Scientist: The target is an Ig-like domain-containing protein from Alphaproteobacteria: MNPPETPNVLTEVALKQRLETGSKLIITCNVSPTRKASSWFGVWTMHAEHSDGTTQMLVTARSRMAGEISIREFKTVTGIVSFLTDCGFTKISFPVVEGDTVRLPLDT

The starting design is an 82-residue minibinder: DKEIEKEFNLYDDDTQQIFRVFAKEFRRIIREIKKKGGGKKGREEASQKISKAIEENRPFLNEEEFALLVKIGESEMRKGFQ

Predicted structure:
């Protein structure tokens, strides 16, 4: 068991811990949302920007390919709102144009 | 199917919601075609409409998700045309 280099990825638990210590959350819209039935479907990913300038991509421990970590993709507006609320954000913004990013907390 | 359900349950709730919406749409397509008489021509029409619905939403789907949705469509066809 060799300790790895600092990976460019982090899990939800680690992300929440880093946000409590000053890291920023970056949300990227990969596919603009379209309304389907009672839901708004799109594709979003997230990464953390740490105070030392490093970044880490939010991933899931569950792998659809055996033994692999995969980038966590958010597919619904409800999913984004639920996640951000669980992270403790009280003001939420996220991008809806493909290619755009939003950085939380918002600058004032 | 148990195999589909096992694979479905590996996805986050967000992605599961997409699969649920599609499954409901596939069932609606099949019901409407069966009202018109069904048969071999109806089964073929349902298959084509299901494939079109999946393809129109390709940007939301990676390869694994696309493959699972195809399996879901096949499962709904088997159930609807037994």
């Amino acid at each position: 068991m060799n300790p790895p280099e600092t990976p460019n990825v982090l899990t939800e638990v680690a992300l929440k811990q880093r946000l409590e210590t000053g890291s920023k959350l970056i949300i990227t819209c990969n596919v603009s949302p379209t309304r389907k039935a009672s839901s708004w479907f799109g594709v979003w990913t997230m990464h953390a920007e740490h105070s030392d300038g490093t970044t880490q991509m939010l991933v899931t421990a569950r792998s659809r390919m055996a033994g692999e970590i995969s980038i966590r993709e958010f597919k619904t507006v409800t999913g984004i709102v639920s996640f951000l609320t669980d992270c403790g954000f009280t003001k939420i913004s996220f991008p809806v144009v493909e290619g755009d990013t939003v950085r939380l907390p918002l600058d004032t | 199917d148990k195999e589909i359900e096992k694979e479905f349950n590996l996805y986050d709730d967000d992605t599961q919601q997409i699969f649920r919406v599609f499954a409901k749409e596939f069932r609606r397509i099949i019901r409407e075609i069966k009202k018109k008489g069904g048969g071999k021509k109806g089964r073929e029409e349902a298959s084509q409409k299901i494939s079109k619905a999946i393809e129109e939403n390709r940007p939301f789907l990676n390869e694994e998700e696309f493959a699972l949705l195809v399996k879901i469509g096949e499962s709904e066809m088997r159930k609807g045309f037994q």

How does it sit?

Colleague: Every structure and outcome here reflects a computed view of the interface, with nothing measured in a lab. On the binder's second helix, D14 hydrogen-bonds to the backbone of target K75 and T76 and to the T76 side chain, while I18 and V21 rest against target F41. On the third helix, N57 hydrogen-bonds to target K36, and F60 lies among target V31, K36, F41 and G42. Binder Y11 and E64 touch target R64, and binder D12 and E65 form salt bridges with target R72 and K75, respectively.

Scientist: With that binder as the parent, what does the substitution D14N do?

Colleague: It comes out far behind in the prediction, with no reliable pose. Asparagine keeps roughly the shape of aspartate but lacks its charge, which probably strengthens the hydrogen bonds to the target backbone.

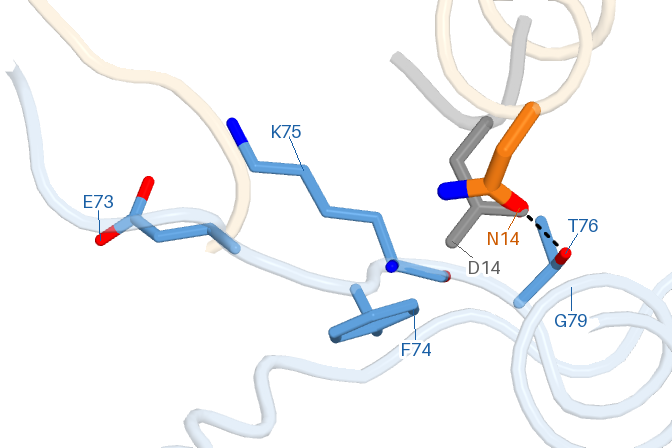
D14N beside target F74, K75 and T76, with the old side chain gray, the new one orange and target residues blue. Throughout, dashed lines are the polar contacts of just the one model drawn; the discussion ignores those that don't recur across predictions.

Scientist: What about D14T/E65Q?

Colleague: This variant falls far behind and cannot be placed confidently. Both substitutions remove a carboxylate that engaged target K75, so either could contribute.

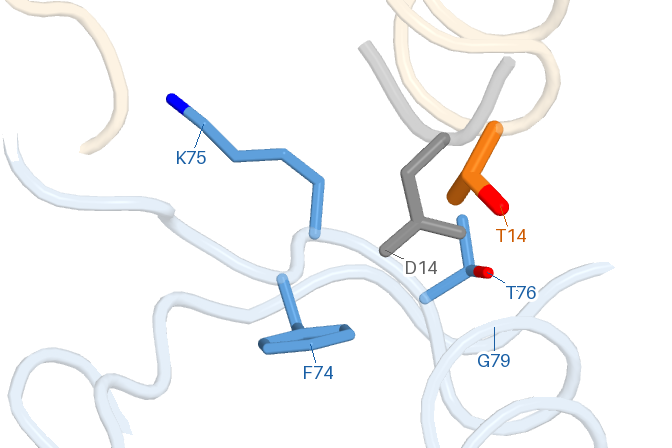
D14T, overlaid on the parent's pose, near target F74, K75 and T76.

Scientist: And I18L/N62Y?

Colleague: It comes out behind, with an uncertain pose. In the parent, I18 contacts target F41 and K75, while loop residue N62 only grazes target E73. Leucine's different branching or tyrosine's bulk might interfere.

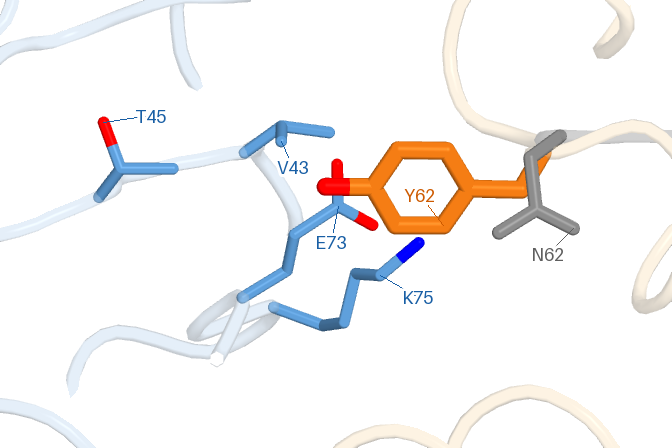
N62Y, overlaid on the parent's pose, near target E73 and K75.

Scientist: How does D14S/Q17H fare?

Colleague: The prediction puts it behind, again without a dependable pose. Serine is shorter than aspartate and neutral, so it may hold target K75 and T76 poorly. Binder Q17 had no consistent partner, but histidine's effect cannot be separated out.

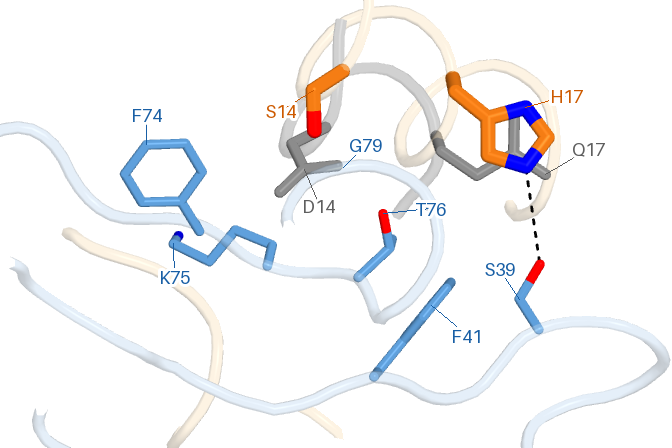
D14S/Q17H with target F41, K75 and T76.

Scientist: What happens with I18Y?

Colleague: It comes out level with the parent. Tyrosine touches target F41 and K75, as isoleucine did. Binder F22 and L61 gain contacts with target K36 and K75, respectively, while binder N57 loses its hydrogen bond. The ring seems tolerated, but isoleucine stays.

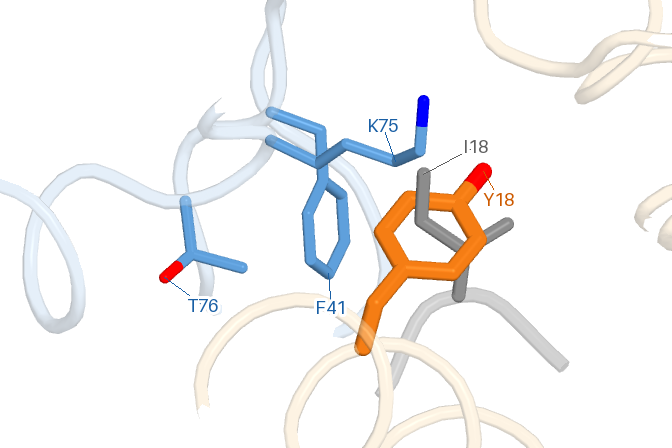
I18Y beside target F41, K75 and T76.

Scientist: And E64R, on the fourth helix?

Colleague: That is roughly a tie, so it is not kept. The glutamate lay against target R64, whereas the new arginine touches target M65 and forms a salt bridge with target E68, apparently an even trade.

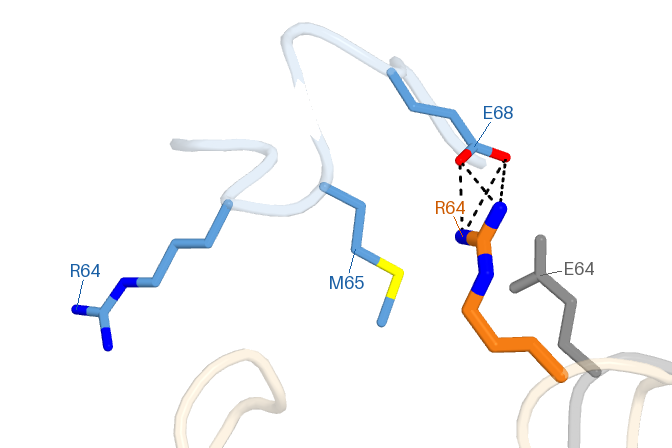
Binder E64R with target R64, M65 and E68.

Scientist: What of D14N/T15S?

Colleague: It lands far behind, with no trustworthy placement. Binder T15 only brushed target K75, and D14N alone already produces a drop of this size.

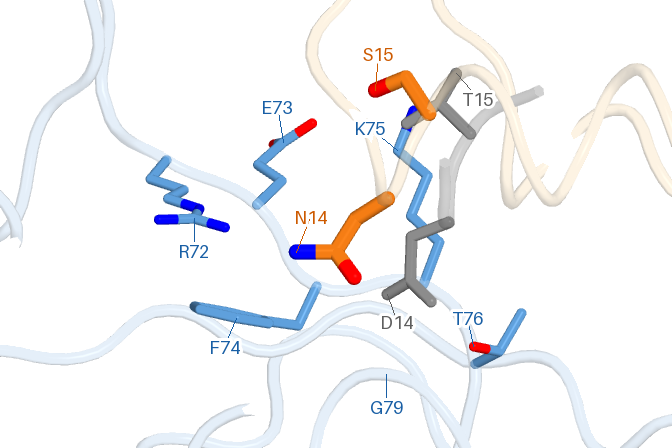
D14N/T15S near target F74, K75 and T76.

Scientist: And D14N/Q17A?

Colleague: This too is far behind in the prediction, its pose unresolved. Trimming binder Q17, which had no stable target contact, does not make up for losing the aspartate.

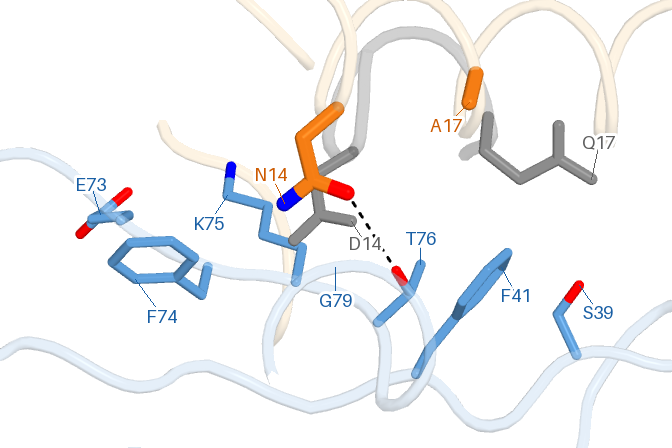
D14N/Q17A with target F41, K75 and T76.

Scientist: How does N57M do?

Colleague: It comes out ahead and becomes the parent. Asparagine's hydrogen bond to target K36 gives way to methionine packing against both K36 and F41. A flexible, nonpolar side chain plausibly suits that aromatic ring and the lysine's hydrocarbon stem. Binder F22 also settles against target A37 and F41, binder E25 reaches A37, and binder E65 no longer sits close to the like-charged target E73.

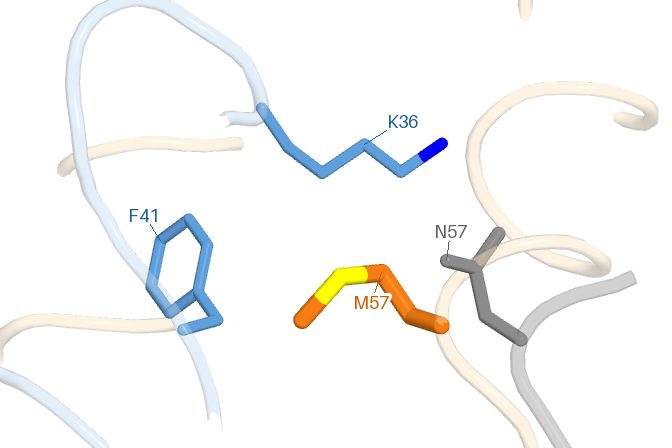
N57M beside target K36 and F41.

Scientist: What does D12K do?

Colleague: It finishes about even and is not kept. In this parent, loop residue D12 only skims target R72, so there seems little to lose, although lysine puts a positive charge near that arginine.

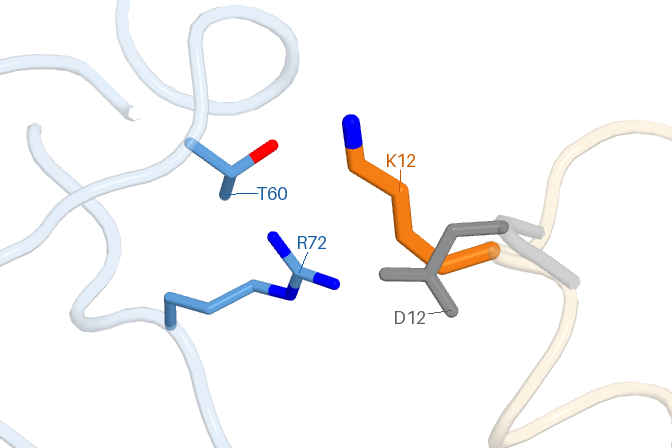
D12K near target T60 and R72.

Scientist: And N62Y/E65H?

Colleague: The pair comes out behind. Binder N62 grazed target K75, and the tyrosine now leans on target R62. Histidine gives up the salt bridge to target K75 and finds no lasting partner. The binder shifts, its D14 pairing with target R72 and its F60 leaving target F41 and G42. Those losses may outweigh the gains, but neither substitution is isolated.

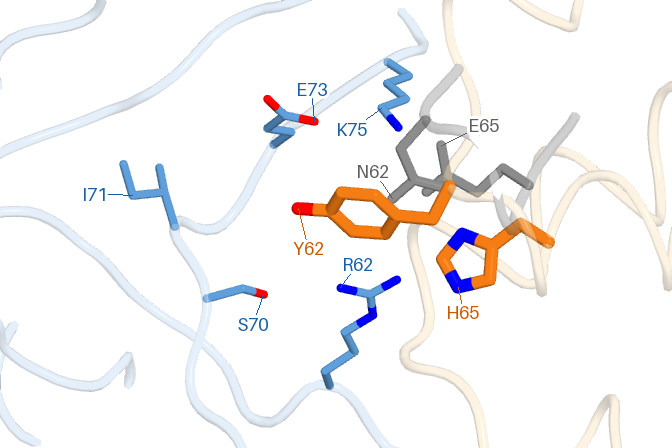
N62Y/E65H with target R62, E73 and K75.

Scientist: What about D14R?

Colleague: The prediction leaves it far behind, without a reliable pose. D14 makes only light contact around target F74 and T76 in this parent's model, so those contacts hardly explain the drop. A long, positive side chain presumably fits poorly where a short acid sat.

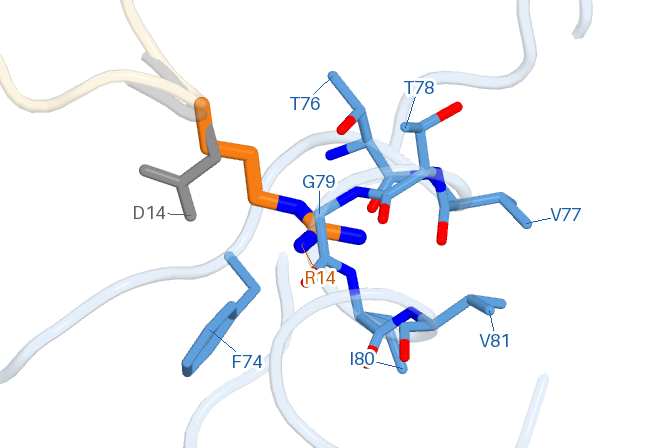
D14R, overlaid on the parent's pose, near target F74, T76 and G79.

Scientist: How does F22L/E64Y compare?

Colleague: It comes out ahead, and both substitutions carry forward. At binder position 22, leucine keeps phenylalanine's contact with target F41 but not A37. At position 64, a salt bridge to target R62 is exchanged for tyrosine lying against target R64. Aromatic rings often pack well on arginine, though the gain could come from either change.

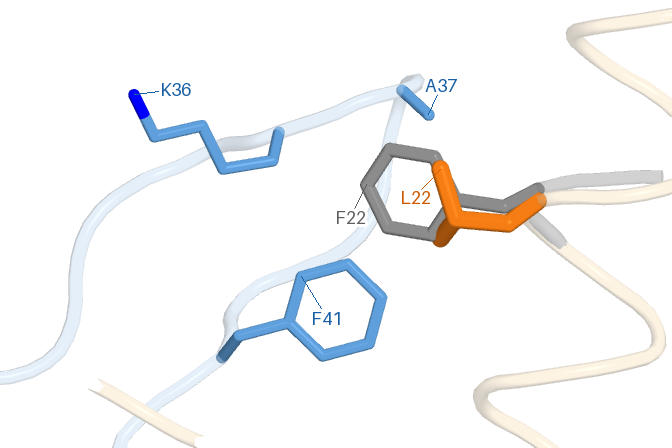
F22L beside target K36, A37 and F41.

Scientist: And D14N/V21H?

Colleague: It drops far behind, and its placement is uncertain. The parent's D14 hydrogen-bonds to target K75 and T76, and its V21 touches target A37 and F41. Histidine may be too polar for that patch, but D14N could account for the result by itself.

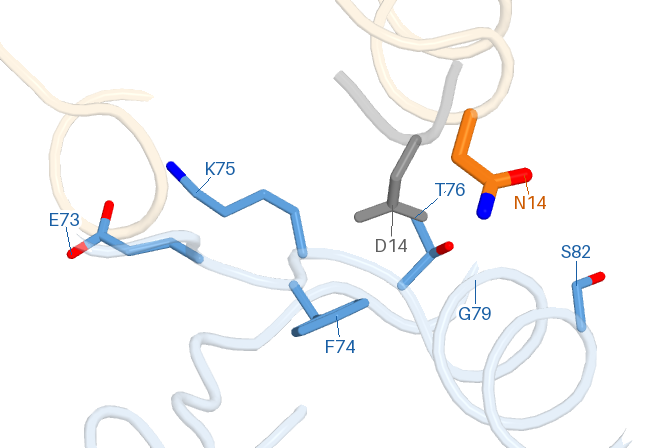
D14N near target F74, K75 and T76.

Scientist: What does L61P do in the binder's loop?

Colleague: It comes out behind. Both residues scarcely reach target K75, so the effect is probably indirect, perhaps through proline's constrained backbone. Binder L22 loses target F41, and binder E56 trades its salt bridge with target K36 for a backbone hydrogen bond, although binder E7 gains a salt bridge to target R64.

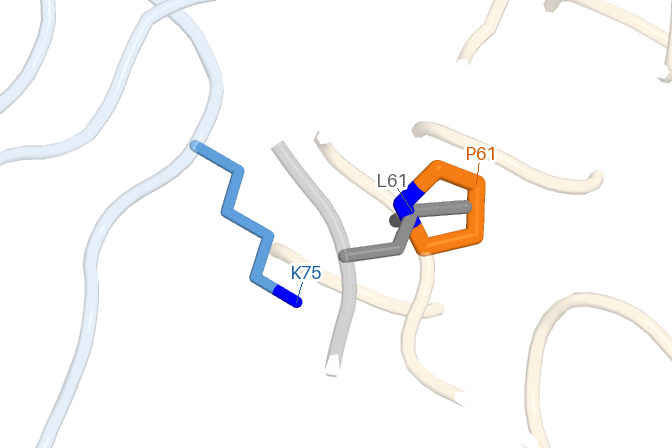
L61P beside target K75.

Scientist: And E56D/F60Q?

Colleague: That variant is far behind in the prediction. The shorter aspartate makes a backbone hydrogen bond to target K36 in place of the salt bridge. Glutamine still touches target F41, G42 and V43 but loses phenylalanine's contacts with V31 and K36. A polar amide probably covers this largely nonpolar patch poorly, though both substitutions may matter.

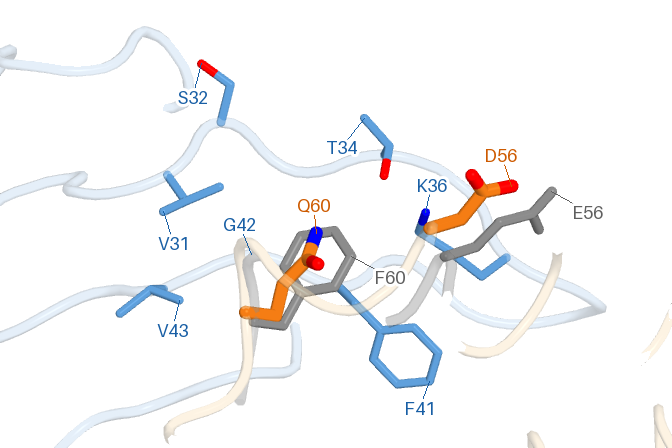
E56D/F60Q with target V31, K36, F41 and V43.

Scientist: What happens with I18V?

Colleague: It comes out far ahead and becomes the parent. Valine touches the same target residues, F41 and K75, so its own contacts do not explain the gain. Elsewhere, binder E7 forms a salt bridge with target R64, and binder E56 packs against target K36. The smaller side chain may let the helix seat better, but tyrosine's earlier tie argues against a simple size rule.

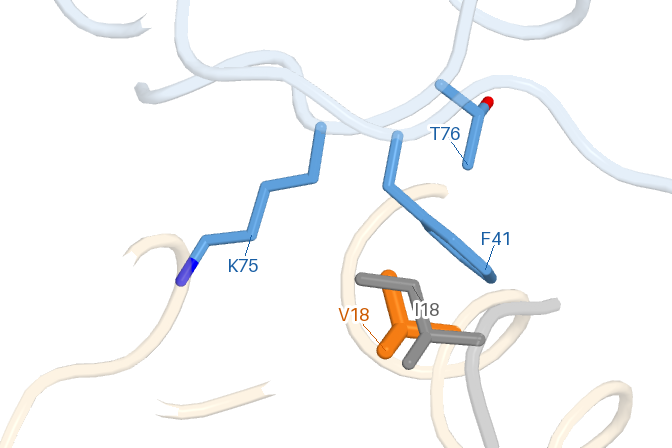
I18V beside target F41, K75 and T76.

Scientist: And D13E?

Colleague: It comes out level and is not kept. Neither acid makes a persistent target contact, which fits the lack of change.

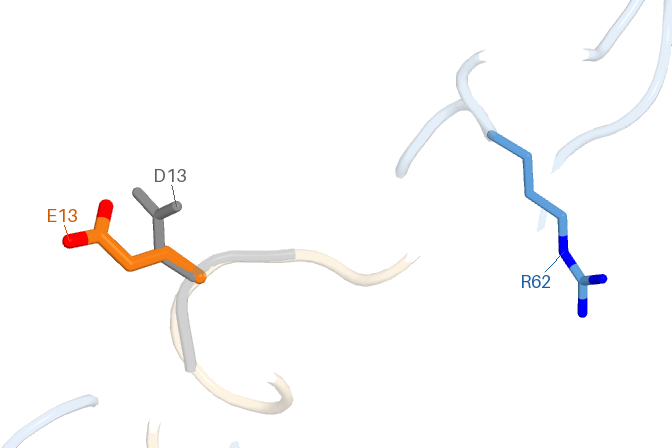
D13E with target R62.

Scientist: How does D14Q/E25F fare?

Colleague: It falls far behind. Glutamine touches target F74 and G79 but loses aspartate's hydrogen bonds to K75 and T76. Phenylalanine rests on target A37, as glutamate did. Binder V21 loses target F41, while binder D12 gains a salt bridge to target R72. The missing hydrogen bonds seem the likelier cause, though the pair leaves that open.

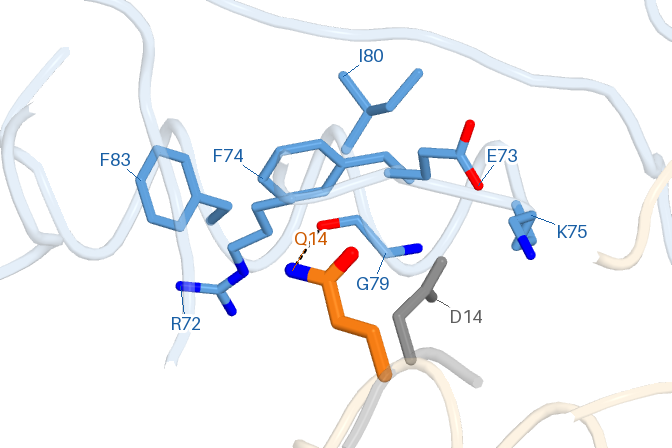
D14Q near target F74, K75 and G79.

Scientist: Which design is best overall?

Colleague: The one carrying I18V/F22L/N57M/E64Y, which comes out far ahead of the start and has a confidently predicted interface: DKEIEKEFNLYDDDTQQVFRVLAKEFRRIIREIKKKGGGKKGREEASQKISKAIEEMRPFLNEYEFALLVKIGESEMRKGFQ

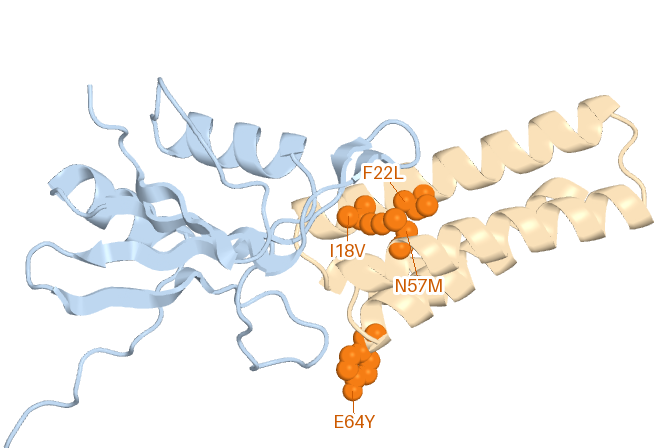
The final complex, with the target pale blue, the binder pale orange and the I18V/F22L/N57M/E64Y side chains as orange spheres.

Scientist: So what does this target want from a binder?

Colleague: The predictions favor aspartate at binder position 14, hydrogen-bonding to target K75 and T76. Every variant replacing it falls behind, even with the similarly shaped asparagine.

They also favor nonpolar side chains around target F41: valine at binder positions 18 and 21, leucine at 22, methionine at 57, and phenylalanine at 60, which extends across target V31, K36, G42 and V43. Around that core, binder E7, E56 and E65 pair with target R64, K36 and K75, respectively, and binder Y64 lies against target R64. The support for binder L22 and Y64 comes only as a pair, while positions 12 and 13 tolerate the substitutions tried.

The predictions argue against replacing binder D14 or putting proline at 61. Less directly, since the evidence comes from paired substitutions, they also disfavor a polar residue at 60, tyrosine at 62, and giving up the salt bridges from 56 and 65.